The target is a response regulatory domain-containing protein from Actinomycetes.

Target sequence: MEIMVLQFGRLRCLIVDDSPRFSDTARRLLERQGITVVGTASNTADAVRSAAELQPDVILVDVELGAESGFELAERLDEDAFPAAVILISTHAEQDLADLIAGSPAVGFVSKSELSSEAIRDLLGAGDGTEGEPVAPVSGPRGR

Starting nanobody binder, with both chains numbered sequentially: EVQLVESGGGLVQAGGSLRLSCVASGIISGLFYMAWYRQPPGNERDWVATIVSRRTKYADSVKGRFTVSRDNAKNTLYLQMNSLEPEDTATYYCWDTLNRIWGQGTLVTVSS

Folding the sequences together gives this model.
Amino acid sequence: MEIMVLQFGRLRCLIVDDSPRFSDTARRLLERQGITVVGTASNTADAVRSAAELQPDVILVDVELGAESGFELAERLDEDAFPAAVILISTHAEQDLADLIAGSPAVGFVSKSELSSEAIRDLLGAGDGTEGEPVAPVSGPRGR
Amino acid sequence: EVQLVESGGGLVQAGGSLRLSCVASGIISGLFYMAWYRQPPGNERDWVATIVSRRTKYADSVKGRFTVSRDNAKNTLYLQMNSLEPEDTATYYCWDTLNRIWGQGTLVTVSS
Repeated sequence: MEIMVLQFGRLRCLIVDDSPRFSDTARRLLERQGITVVGTASNTADAVRSAAELQPDVILVDVELGAESGFELAERLDEDAFPAAVILISTHAEQDLADLIAGSPAVGFVSKSELSSEAIRDLLGAGDGTEGEPVAPVSGPRGR
Repeated sequence: EVQLVESGGGLVQAGGSLRLSCVASGIISGLFYMAWYRQPPGNERDWVATIVSRRTKYADSVKGRFTVSRDNAKNTLYLQMNSLEPEDTATYYCWDTLNRIWGQGTLVTVSS
């Protein structure tokens, strides 16, 4: 029941990773930290199907999905107009992947060793540094 | 308590434009992960657009015609709708993903 719409923002997460051990470990970590893991997928086809069926808020995508590319999956999810935000994850350091990350439609990147509910929420909810510079609105508030 | 109130709906002729607003009060997370959905008469609620962090995403049916934007100083999310078509007729809702709340909706009717 969802009567209580004032809940504390329990995000629904889909994990896409070809390692069952990582997916199981990540699920337990994130659920303990207040994120609901609605499913896991180990390849592009299953990820696309699961995203449509489970309607997650966020999809964690390993950049290396066996023989497949998580960067390509991120592009596929963006082109297929899924509403969920995509976050790339990897055992590699962000600097090693910087160009690919910058070119991706994903909202951000988290190394697997730093994965946490806080890291995910920071990418989704903190915005960027431009939040502190308000832009004059095209249509201002009443009487302003 | 967090509330979302949409406004700006109304009757418009095909080809016309409208700008919807969603004003948030009691914001906990800011307007960083927000979406617009719409529910055509007699149909299910469909996704329209999302703004998350600095990225925007659109359903194929509205790409190039609709633009989502936000003004965090006013706690307001906008949906600019151009080149409206009769199939855009629906009640439009804003959705705050981090707080998991819906607005009450604003009706848009596009006449031919």

Every structure and binding outcome here comes from computation, not from measurement.

True or false: with F32Y+L98T, the binder is predicted to bind less well than the starting design?

Result: False; predicted binding is far better, and this becomes the working design. In CDR1, F32 rests against target G125 and G127, while Y32 keeps only G125. In CDR3, L98 packs against target L11, while the smaller T98 just grazes G9, L11 and R121. The binder shifts, and its R54 loses a salt bridge to target D128. These mostly lost contacts do not explain the gain.

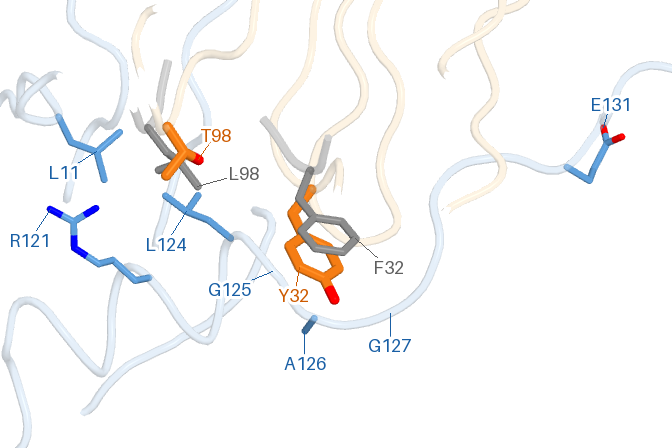
F32Y+L98T near target L11, R121 and G125, with old side chains gray, new ones orange and target residues blue. Dashes in these pictures mark polar contacts in a single prediction; some don't hold up in repeat predictions, and the text doesn't count them.

What does Y32T+Y33R+N99Y do to predicted affinity?

Result: It reduces it sharply, and the working design stays. The mutant cannot be placed reliably on the target. Binder Y33, in CDR1, packs against target D57, A85 and L124 and hydrogen-bonds to the D57 and A85 backbone, a role flexible, charged arginine may fill poorly. Binder Y32's contact with target G125 and N99's backbone bond to target G9 are also at stake.

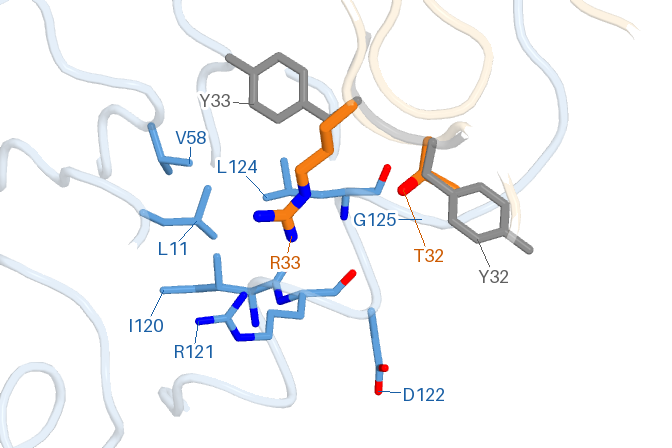
Y33R+Y32T overlaid on the earlier pose, near target L11, L124 and G125.

Does Y32Q+I51L+T98I weaken the predicted interaction?

Result: Yes, it weakens it, so the working design is kept. The pose moves, yet Q32 still lies against target G125, and CDR2 position 51 has no lasting contact either way. I98 brushes target G9 and L11 as T98 does, but no longer R121. Such small differences leave the decline unexplained.

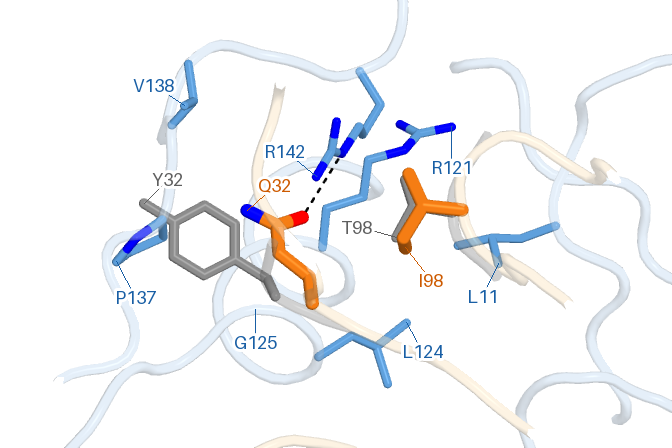
Y32Q+T98I beside target L11, R121 and G125.

How does S53N+T98R alter the modelled interaction?

Result: It is greatly diminished, with no dependable pose, and both mutations are dropped. Binder S53, in CDR2, hydrogen-bonds to the backbone of target L123 and A126, and its own backbone pairs with L124. Asparagine may be too large for so close an approach, while R98 could bring positive charge near target R121.

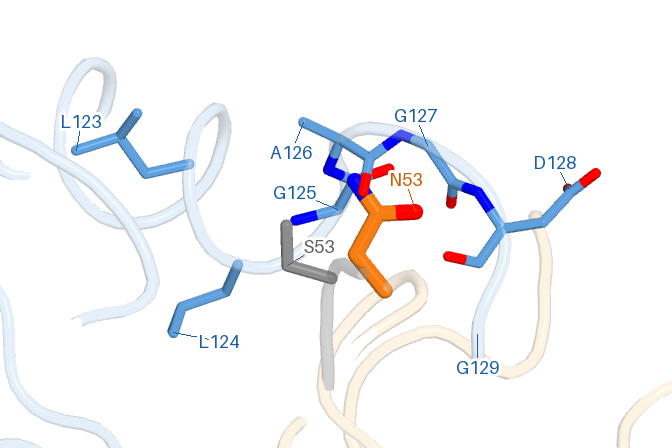
S53N overlaid on the earlier pose, beside target L123, L124 and A126.

Suppose the budget covers only mutants predicted to bind better. Does Y33Q+R55Q qualify?

Result: It does not; predicted binding falls steeply and the pose becomes uncertain. Glutamine can hydrogen-bond, but lacks the ring that binder Y33 sets against target A85 and L124. In CDR2, R55 packs against target P105 and V107 and bonds to the P105 backbone, which a shorter side chain may not reach.

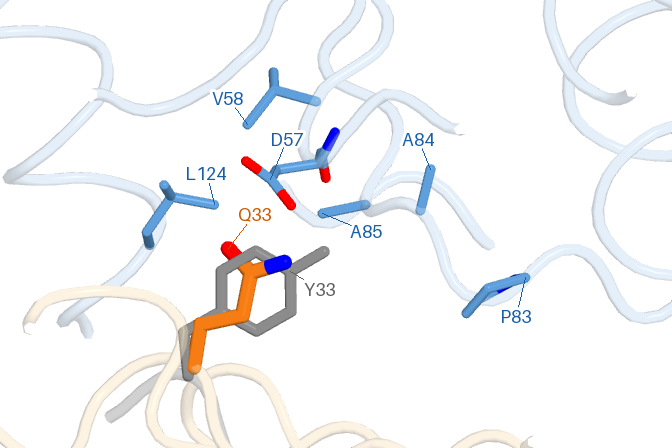
Y33Q overlaid on the earlier pose, among target D57, A85 and L124.

True or false: with Y33N+S53K+K57M, predicted binding falls below that of the working design?

Result: True, far below, and no trustworthy pose emerges. The mutant removes the binder's Y33 ring and puts a long side chain at position 53, close to target L124. Binder K57, in CDR2, hydrogen-bonds to the backbone of target F82 and A84, which methionine's side chain cannot do. Any of these could contribute.

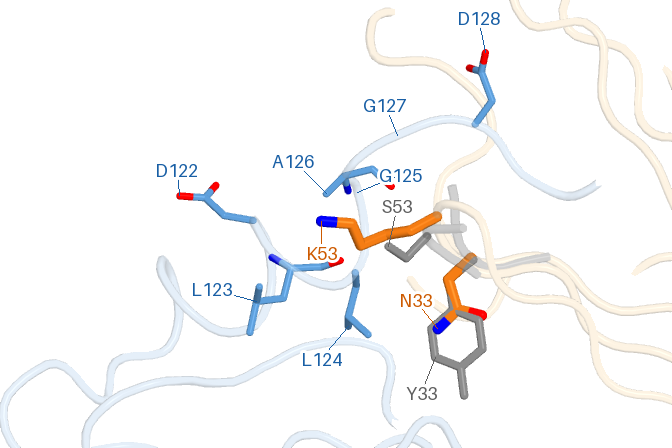
Y33N+S53K overlaid on the earlier pose, near target L123, L124 and A126.

What effect does N99K+R100E have on predicted affinity?

Result: It lowers it severely, leaving the binder's placement unresolved. Binder R100, in CDR3, forms a salt bridge with target D57, though it also lies against the like-charged R12. Glutamate would suit R12 but repel D57, suggesting that D57 matters more. N99K may also disturb the binder's backbone bond to target G9.

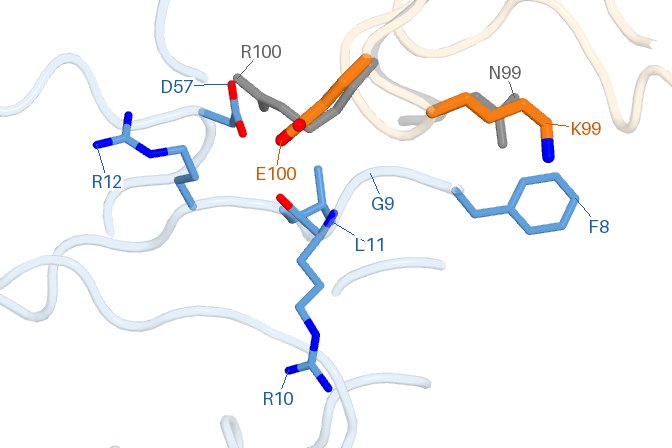
R100E+N99K overlaid on the earlier pose, near target G9, R12 and D57.

Does I28G+Y32D weaken the computed interaction?

Result: No, it tightens, and this mutant becomes the working design. CDR1 position 28 makes no consistent contact before or after, and D32 meets target G125 as Y32 does, so a ring appears unnecessary there. The binder repositions, bringing framework S69 against target E131. That may help, but neither mutation can be credited alone.

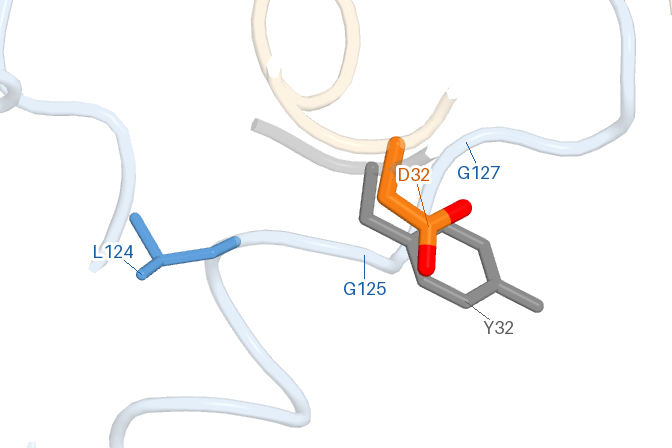
Y32D beside target L124, G125 and G127.

How does Y33E+Y58I change the predicted interaction?

Result: It is much diminished, with no credible pose, and the working design stands. Binder Y58, in CDR2, has no stable target contact, so suspicion falls on Y33E. It replaces the ring packed against target D57, A85 and L124 with a negative charge that D57 would probably repel.

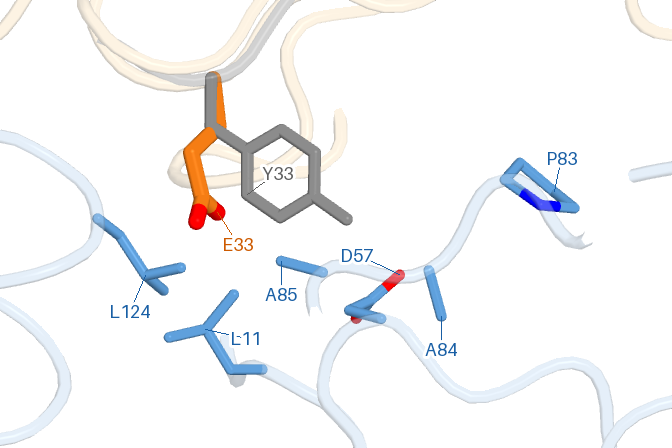
Y33E overlaid on the earlier pose, among target D57, A85 and L124.

If only predicted improvements are worth making, does R54K+R55M+R100M qualify?

Result: No; predicted binding drops heavily and the pose is unreliable. Binder R54 only skims target D128 and V135, so lysine there seems mild. R55, however, bonds to the target's S104 backbone and rests on P105, and R100 pairs with target D57. Methionine can pack but supplies neither polar interaction.

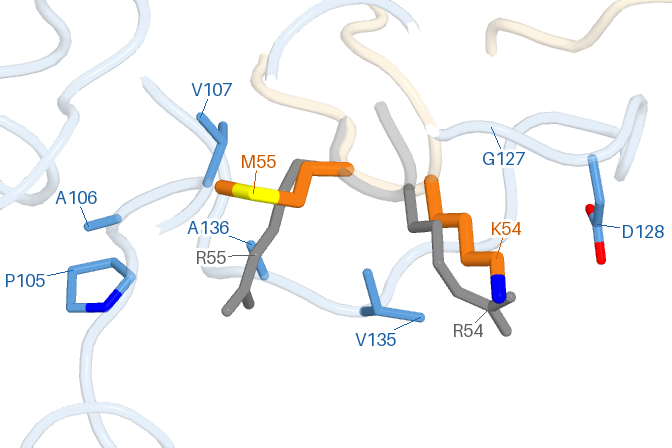
R55M+R54K overlaid on the earlier pose, near target P105, D128 and V135.

True or false: with Y33F+S53F+R100W, the binder is expected to bind less well than the working design?

Result: True, much less well, and its position is uncertain. F33 keeps the ring but loses the hydroxyl that can bond to the target's D57 and A85 backbone. F53 adds bulk where the binder's backbone meets target L124, and W100 cannot form the salt bridge to target D57. Their separate costs are unknown.

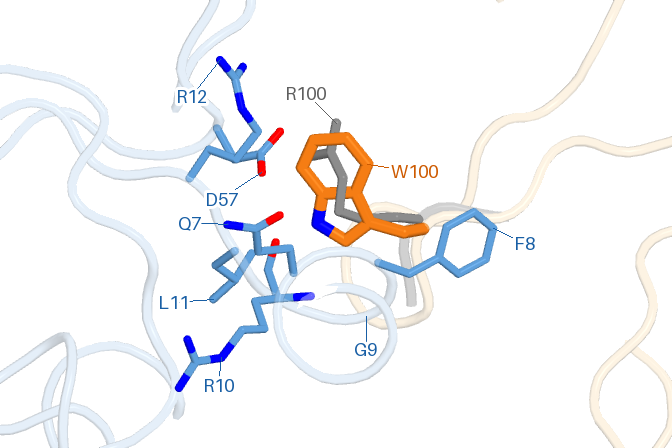
R100W overlaid on the earlier pose, near target G9, R12 and D57.

What does G30K+S53A+R100K do to modelled affinity?

Result: It raises it, and this becomes the working design. CDR1 position 30 still has no steady contact. A53 retains serine's backbone bond to target L124 and adds packing against V107. K100 keeps arginine's contacts with target D57 and G9 but leaves R10 and R12, plausibly easing repulsion. Binder S69 loses its contact with target E131. No single mutation can be credited.

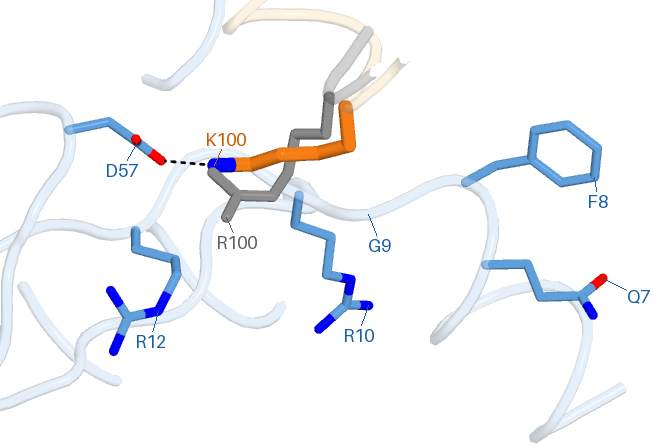
R100K near target G9, R10, R12 and D57.

Does Y33P+A53F weaken the predicted interaction?

Result: Yes, drastically, and no convincing pose remains. Binder Y33 now bonds to the backbone of target P83 as well as D57 and A85, which proline's side chain cannot do. Phenylalanine probably crowds the space where binder A53 meets target V107 and L124.

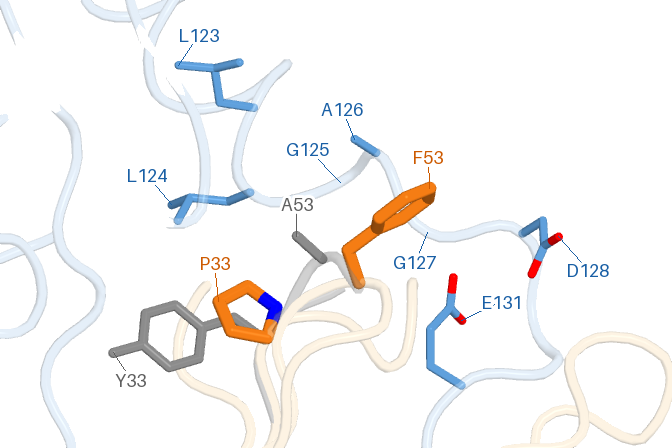
A53F+Y33P overlaid on the earlier pose, near target L123, L124 and G125.

How does Y33T+V52P alter the computed interaction?

Result: It is greatly diminished, with the placement in doubt. Binder Y33 and CDR2 residue V52 both press against target A85 and L124. Threonine offers a hydroxyl without tyrosine's reach, and proline may distort the loop beside binder A53's backbone bond.

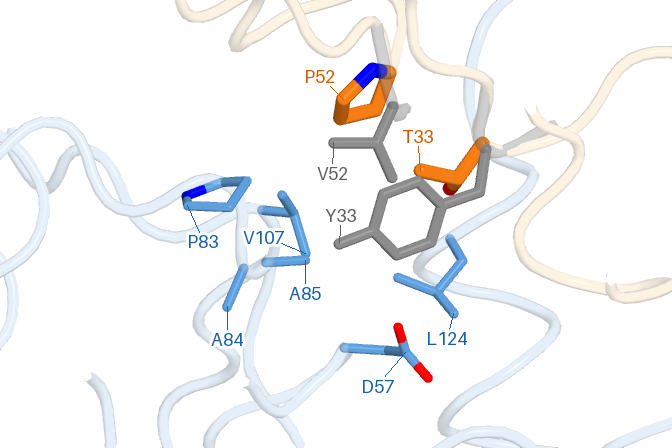
Y33T+V52P overlaid on the earlier pose, near target A85, V107 and L124.

On a budget reserved for predicted gains, does Y33I+I51V qualify?

Result: It does not; predicted binding is far worse, without a reliable pose. I51V is a conservative change at a binder position lacking steady contact, so Y33I is the likelier cause. Isoleucine is hydrophobic but cannot reproduce tyrosine's hydrogen bonds to the target's D57, P83 and A85 backbone.

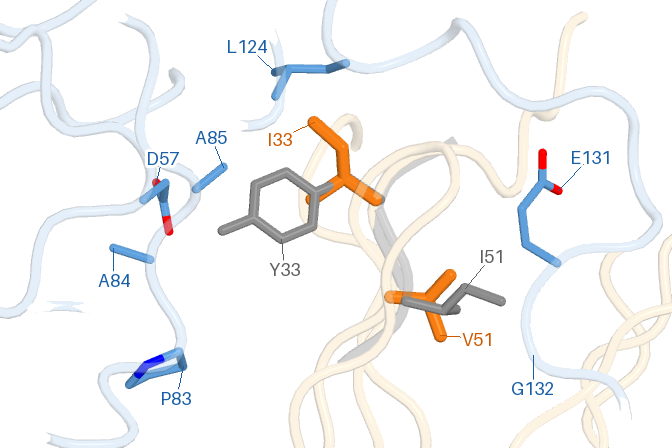
Y33I+I51V overlaid on the earlier pose, near target D57, A85 and L124.

The best design overall carries I28G+G30K+F32D+S53A+L98T+R100K. It is predicted to bind far better than the start, with a confidently modelled interface.

Final sequence: EVQLVESGGGLVQAGGSLRLSCVASGIGSKLDYMAWYRQPPGNERDWVATIVARRTKYADSVKGRFTVSRDNAKNTLYLQMNSLEPEDTATYYCWDTTNKIWGQGTLVTVSS

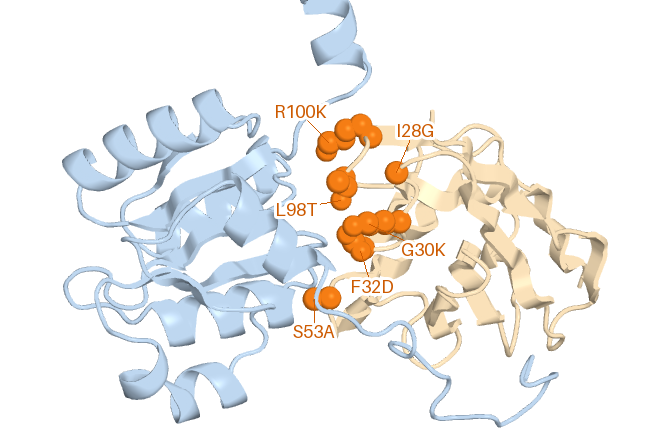
The whole final complex, with the target pale blue, the binder pale orange and side chains that differ from the start as orange spheres.

The predictions favor tyrosine at binder position 33, packing against target A85 and L124 and hydrogen-bonding to nearby backbone. Every mutant replacing it fares far worse, although each carries other mutations too. They also favor a small residue at binder position 53 and a positive one at 100 for target D57, with alanine and lysine in the best design.

Around these, the modelled interface uses hydrophobic binder residues W47 against target A81 and P83, and V52 against A85 and L124. Binder R55 and K57 donate hydrogen bonds to target backbone at S104 to A106 and at F82 and A84, respectively, while R54 pairs with target D128. Binder T97 rests on target D57, and framework T67, S69 and N72 meet the target's tail. Position 32 accepts either an aromatic ring or aspartate against target G125.

The predictions argue against replacing binder Y33, enlarging position 53 beyond serine, removing the positive charge at 100, or giving up the hydrogen-bonding side chains at 55 and 57.